# Substitutions in a minibinder for peptidyl-tRNA hydrolase

The target is peptidyl-tRNA hydrolase from Rhabditida.

Target sequence: MGGIHSTNVINRQHKMVFVVNMSLKMGAGKLAAQVGHATLGVYRLAQRSEDGQHALDAWRISGEMKVVVKGHNTETLLDFFKQAKDLGLFAYIVSDAGRTQIPAGSRTVLGIFGPTHLVDLVTGELKLL

Starting binder: SPELYRSLKGVMVELRDEDTGELVPVRADIEVKRLPSFRKDIGDDRILVAESEVTYELDGRRKRRDRRAVLRVDKKTGRAVAVEILPPADDDQ

In silico complex, binder last:
Amino acid sequence: MGGIHSTNVINRQHKMVFVVNMSLKMGAGKLAAQVGHATLGVYRLAQRSEDGQHALDAWRISGEMKVVVKGHNTETLLDFFKQAKDLGLFAYIVSDAGRTQIPAGSRTVLGIFGPTHLVDLVTGELKLL
Amino acid sequence: SPELYRSLKGVMVELRDEDTGELVPVRADIEVKRLPSFRKDIGDDRILVAESEVTYELDGRRKRRDRRAVLRVDKKTGRAVAVEILPPADDDQ
């Protein structure tokens, strides 16, 4: 009689989290616009797949939760971007240049979208903006 | 000390079946194929992401799929206490 491994019910709550590059010292208006760009970027990315579309529907039903948190610098954003992708989350980095080859130093906001429990594994220890 | 999370038999998971497009609960066997690409310790647990082979039956048909699995492993025992199957990787991201 073999052991039975436990499983968890997948959390259906979703949220969108924005990691702001605090080292750029953006003024309030620019920061707000960059979060706007990140919202659209990650939303459009999620729309490209059936799983993303289902996640967006769940997020819409649960109130379209958005959270803005502090990231230390560009390296932090890139590290969290990789972590998010490894966990199957949707992730989008806003570039100040508007057209992206990945040059160091131009990354303003990282948007991350998916199930709350997975997003929290990446960003849960960051402080609110 | 053994890595008991590497082979899980008869576990209930949800996955999107590629042939039908439906998100379905299935009883699956899960075999970790490679060393975890993601590792983060949270309290007494270790979170791992590993490419795995998932074998399940749907509508009388046996299916075998490669998927990333998220495993929550109790550090003291090495046993998986939770498992979650991620969607297929998306190269466009």

Nothing here is measured: all structures and binding effects are computational predictions.

## Trial 1

Q: Would S7N make the binder's predicted binding worse or better?

A: Neither, so the starting design remains the parent. Binder position 7, on the first strand, makes no stable target contact as serine or asparagine. The binder's V70 picks up the target's L87, without evident benefit.

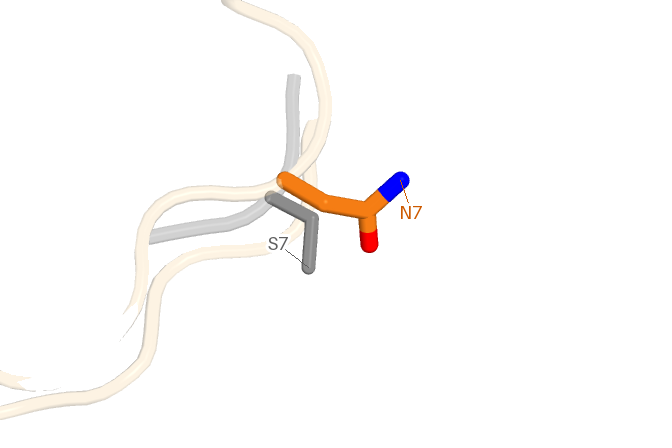
S7N, with the old side chain gray and the new one orange; target residues would be blue, but none is near enough to draw. Throughout, dashed lines are the polar contacts of just the one model drawn; a bond that most other predictions lack is treated as absent in the text.

## Trial 2

Q: What is the computed binding consequence of S37G?

A: Enhanced binding, and this variant becomes the parent. The loop serine only grazes the target's D86, and glycine makes no lasting contact. Farther away, the binder's A82 meets target H5, while its V83 rests against target I4 and pairs backbones with H5. The gain may come from these indirect changes.

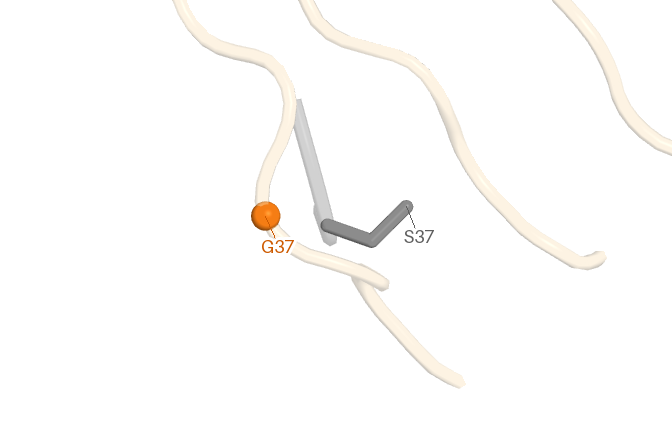
S37G, with no target residue near enough to draw.

## Trial 3

Q: What does P36I do to predicted affinity?

A: It raises it, and the parent now carries P36I/S37G. Proline in this loop merely brushes the target's K82 and D86, whereas isoleucine settles against D86. The binder's F38 also gains a backbone hydrogen bond to D86, though its E84 loses one to target T7. Replacing the rigid proline plausibly lets the loop fit the target's helix better.

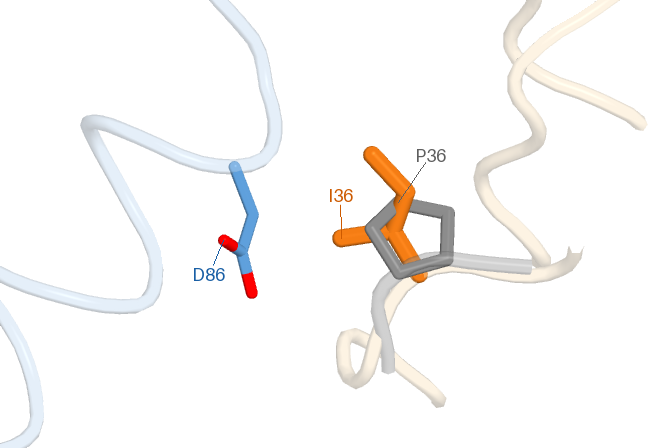
P36I beside target D86.

## Trial 4

Q: Does D91Y reduce the modelled affinity?

A: No, it seems steady, and the parent stays. Aspartate in the binder's tail has no persistent partner. Tyrosine lies against the target's loop residue G88, but this contact appears to add little.

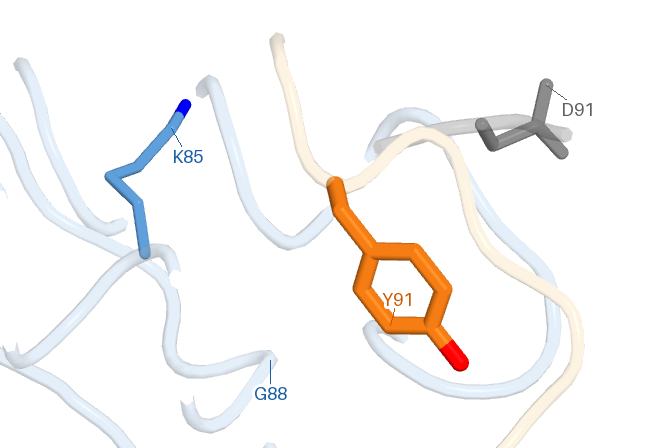
D91Y near target K85 and G88, with the old binder laid onto the new pose.

## Trial 5

Q: With F38L, would the binder be expected to hold on more firmly?

A: No, far less firmly, so it is dropped. The loop phenylalanine covers the target's Q83, D86 and L87 and hydrogen-bonds to D86 through its backbone. Leucine keeps Q83 and L87 but loses both links to D86, and a new contact between binder L23 and target I10 does not compensate. The broad ring probably fills this helical surface as leucine cannot.

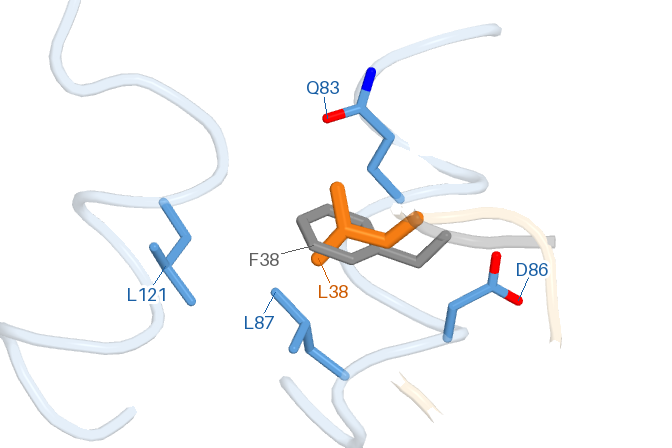
F38L with target Q83, D86, L87 and L121.

## Trial 6

Q: Does F38I weaken or strengthen the predicted association?

A: It weakens it greatly and is discarded. Like leucine, isoleucine reaches the target's Q83 and L87 but gives up D86. Other binder residues slip too: I36 leaves target D86, K40 stops lying against target L121, and E84 loses its salt bridge to target R12. Hydrophobicity alone seems insufficient at position 38.

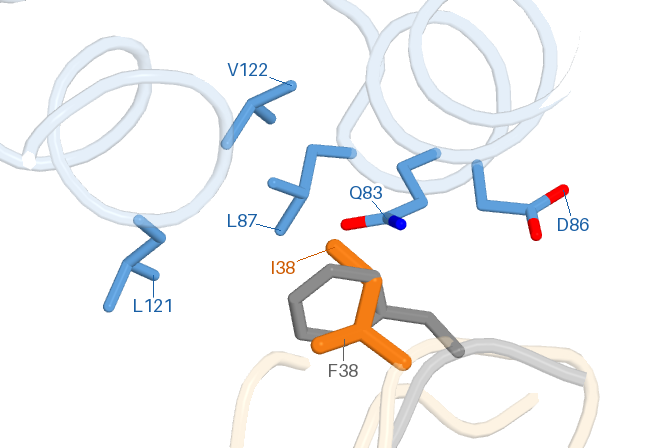
F38I with target Q83, D86, L87, L121 and V122.

## Trial 7

Q: Would A82H make modelled binding better or worse?

A: Neither, and the parent is kept. Alanine, on the sixth strand, skims the target's I4 and H5. Histidine nestles against target H5 and S6 and hydrogen-bonds to T7, while binder E14 bonds to the backbone of target I10. Such bonds may only replace ones made with water.

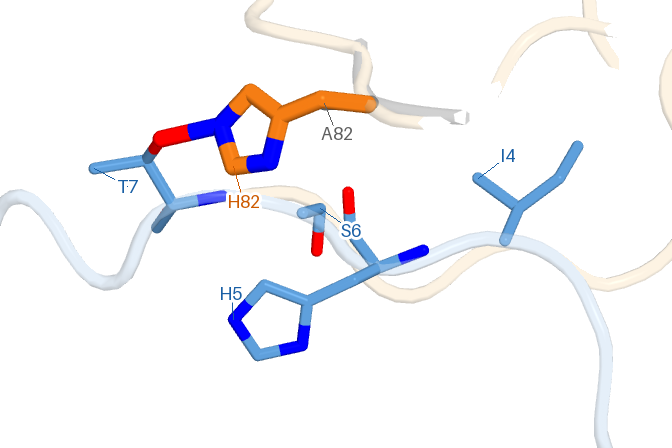
A82H alongside target I4, H5, S6 and T7.

## Trial 8

Q: How would you sum up the predicted effect of A82D?

A: Essentially unaltered binding, so alanine stays. Aspartate extends alanine's light touch along target residues I4 to T7, and binder E14 loses contact with target N8. Position 82 appears tolerant of both size and charge.

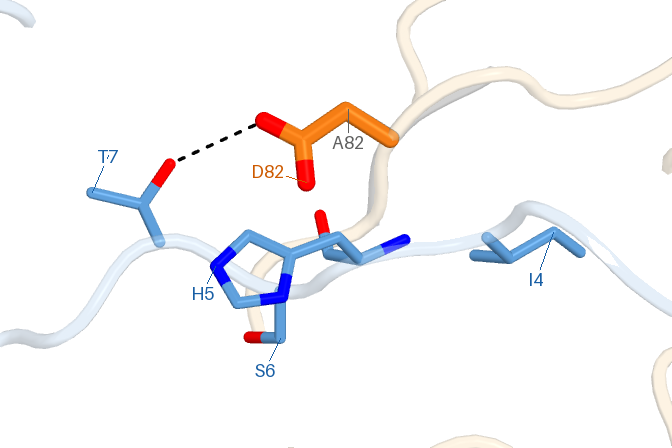
A82D alongside target I4, H5, S6 and T7.

## Trial 9

Q: What does E84M do to computed affinity?

A: It lowers it, and the parent stands. This glutamate on the sixth strand forms a salt bridge with the target's R12 and a hydrogen bond with its H117. Methionine trades these for packing against target T7, H117 and L118, and binder F38 loses its backbone bond to target D86. The site seems to prefer a charged hydrogen-bond acceptor.

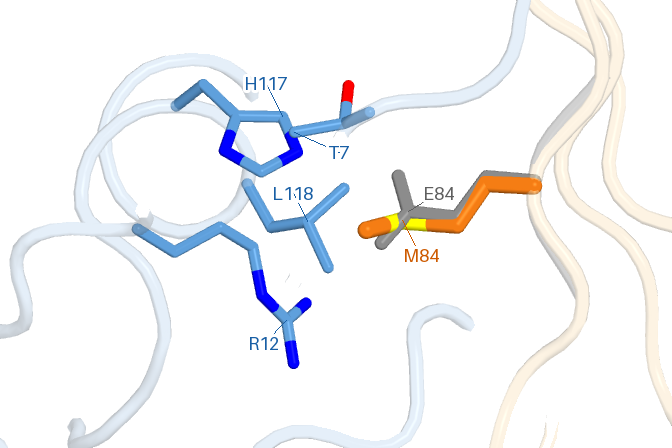
E84M among target T7, R12, H117 and L118.

## Trial 10

Q: Does G37S reduce predicted affinity?

A: No, it seems about level, and glycine is retained. Where glycine hardly reaches the target's D86, serine hydrogen-bonds to both K82 and D86, but binder V49 loses target L87. This reverses trial 2 without an apparent penalty, so glycine's advantage seems not to persist once the binder has I36.

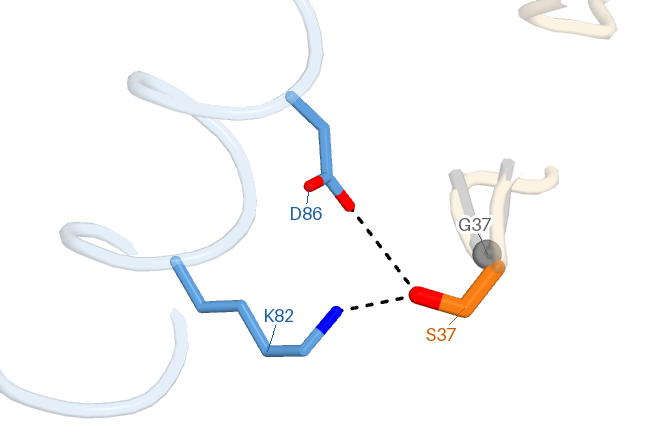
G37S beside target K82 and D86.

## Trial 11

Q: Would Q93Y be expected to give a firmer hold?

A: No, about as firm as before, so it is not adopted. The parent's terminal glutamine has no settled contact. Tyrosine leans on the target's L45 and K85 and hydrogen-bonds to the backbone of its A91. Pinning a flexible tail may cost as much as these contacts return.

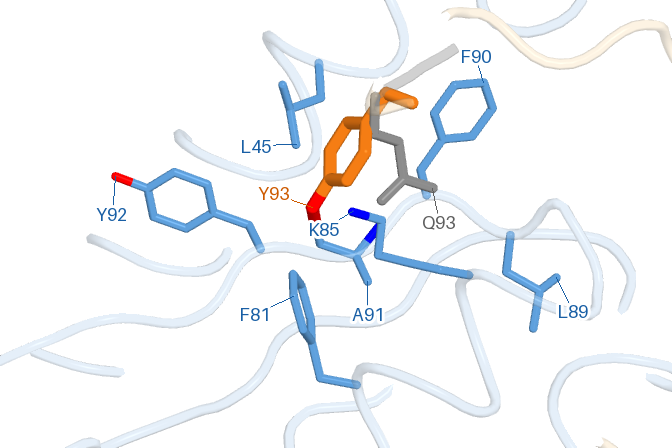
Q93Y near target residues including L45, K85 and A91.

## Trial 12

Q: Does V81M strengthen or weaken the modelled association?

A: It does neither, leaving the parent in place. Valine, on the sixth strand, grazes target G3, I4 and H5, while methionine finds no regular partner. The binder's L8 and V11 lose target I4 and its E14 loses N8, but binder E14 and L23 engage target R12, and binder E84 meets target L118. These shifts may cancel.

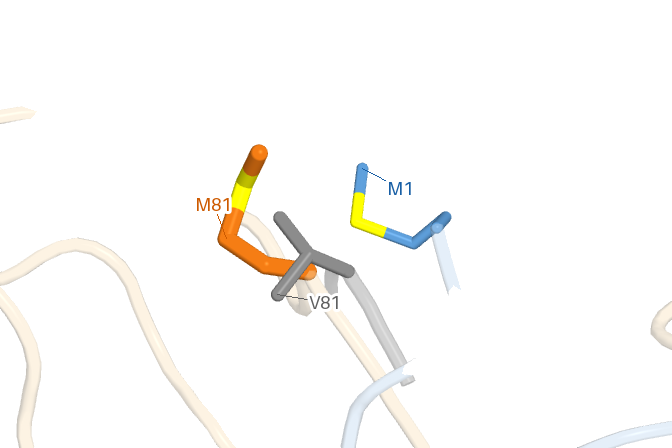
V81M near target M1.

## Trial 13

Q: Would E84F leave predicted binding worse or better?

A: Far worse, so glutamate stays. Phenylalanine lies against the target's H117 and L118 but, like methionine, forfeits the salt bridge to R12 and the hydrogen bond to H117. Binder I36 loses target D86, binder F38 loses its backbone bond there, and binder K40 shifts toward target Q83 and V122. The stiff ring may compound the lost charge by disturbing the wider fit.

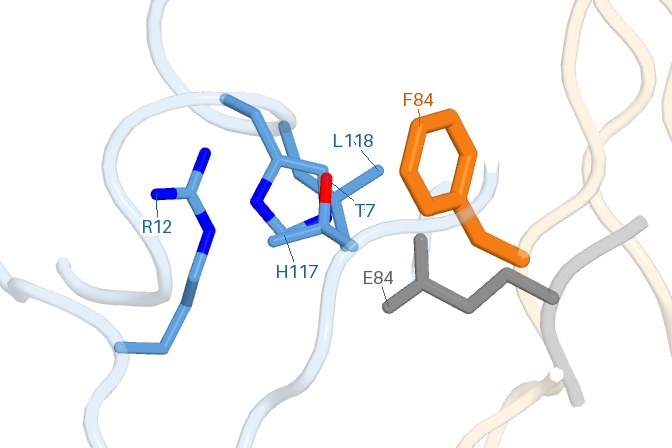
E84F among target T7, R12, H117 and L118.

## Trial 14

Q: What is the expected consequence of G37R for binding?

A: Little or none, and the parent is unchanged. Arginine turns glycine's faint contact with the target's D86 into a salt bridge, but binder V49 again loses target L87. As with serine, a polar gain may be offset by lost hydrophobic packing.

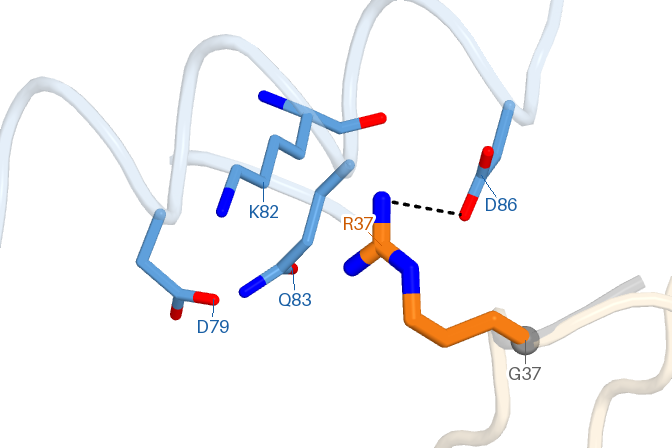
G37R near target D79, K82, Q83 and D86.

## Trial 15

Q: What does I42G do to modelled affinity?

A: It lowers it sharply and is rejected. Isoleucine, on the third strand, only just reaches the target's L121, and glycine has no stable contact. Yet binder K40 also loses its packing and hydrogen bond with L121, and binder F38 its backbone bond to target D86. I42 probably braces this region, which a flexible glycine would loosen.

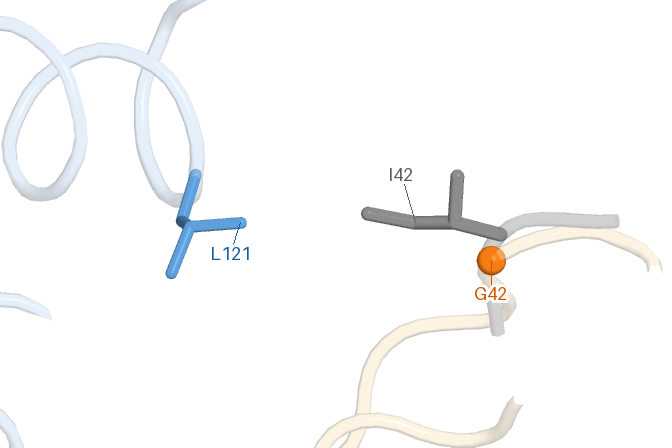
I42G beside target L121.

## Trial 16

Q: Does L23A reduce computed affinity?

A: No, it seems steady, and the parent is kept. Leucine, on the second strand, rests on the target's V9. Alanine meets target I10 instead, and binder E84 regains its hydrogen bond to target T7. A large side chain appears unnecessary here.

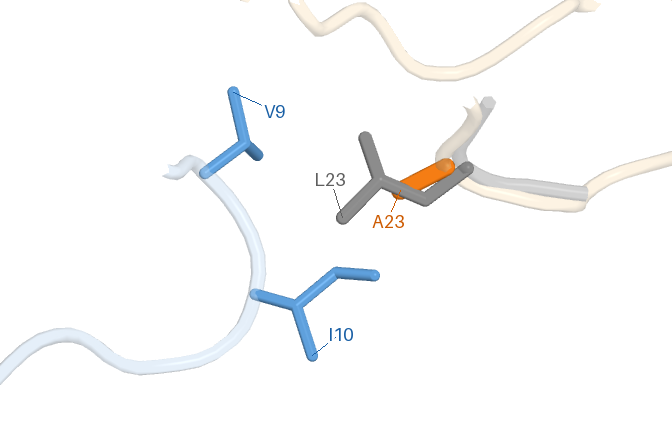
L23A beside target V9 and I10.

## The resulting design

The best design overall carries P36I/S37G. It is predicted to bind far better than the starting binder, with a confidently modelled interface.

Final binder: SPELYRSLKGVMVELRDEDTGELVPVRADIEVKRLIGFRKDIGDDRILVAESEVTYELDGRRKRRDRRAVLRVDKKTGRAVAVEILPPADDDQ

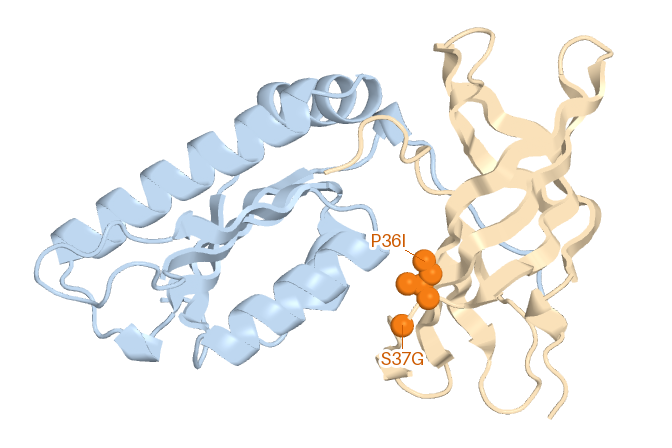
The final complex, with the target pale blue, the binder pale orange and the side chains that differ from the start as orange spheres.

## What this target wants

The predictions favor a close fit against the target's Q83, D86 and L87, with phenylalanine at binder position 38 and isoleucine rather than proline at 36. They also favor glutamate at binder position 84, facing target R12 and H117, and isoleucine at 42, which seems to support binder K40 against target L121.

Other modelled contacts go untested by substitution. Binder I47 meets target L121, binder V49 and L86 meet target L87, and binder L8, V11 and V83 gather at target I4. Binder R16 pairs with target D51 and H54, and binder R68 bonds to the backbone of target K85 and D86.

Binder positions 7, 23, 81, 82, 91 and 93 tolerate the substitutions tried, as does 37 once I36 is present, but added contacts there bring no clear predicted gain. The changes to avoid are smaller aliphatic side chains at 38, hydrophobic replacements at 84, and glycine at 42.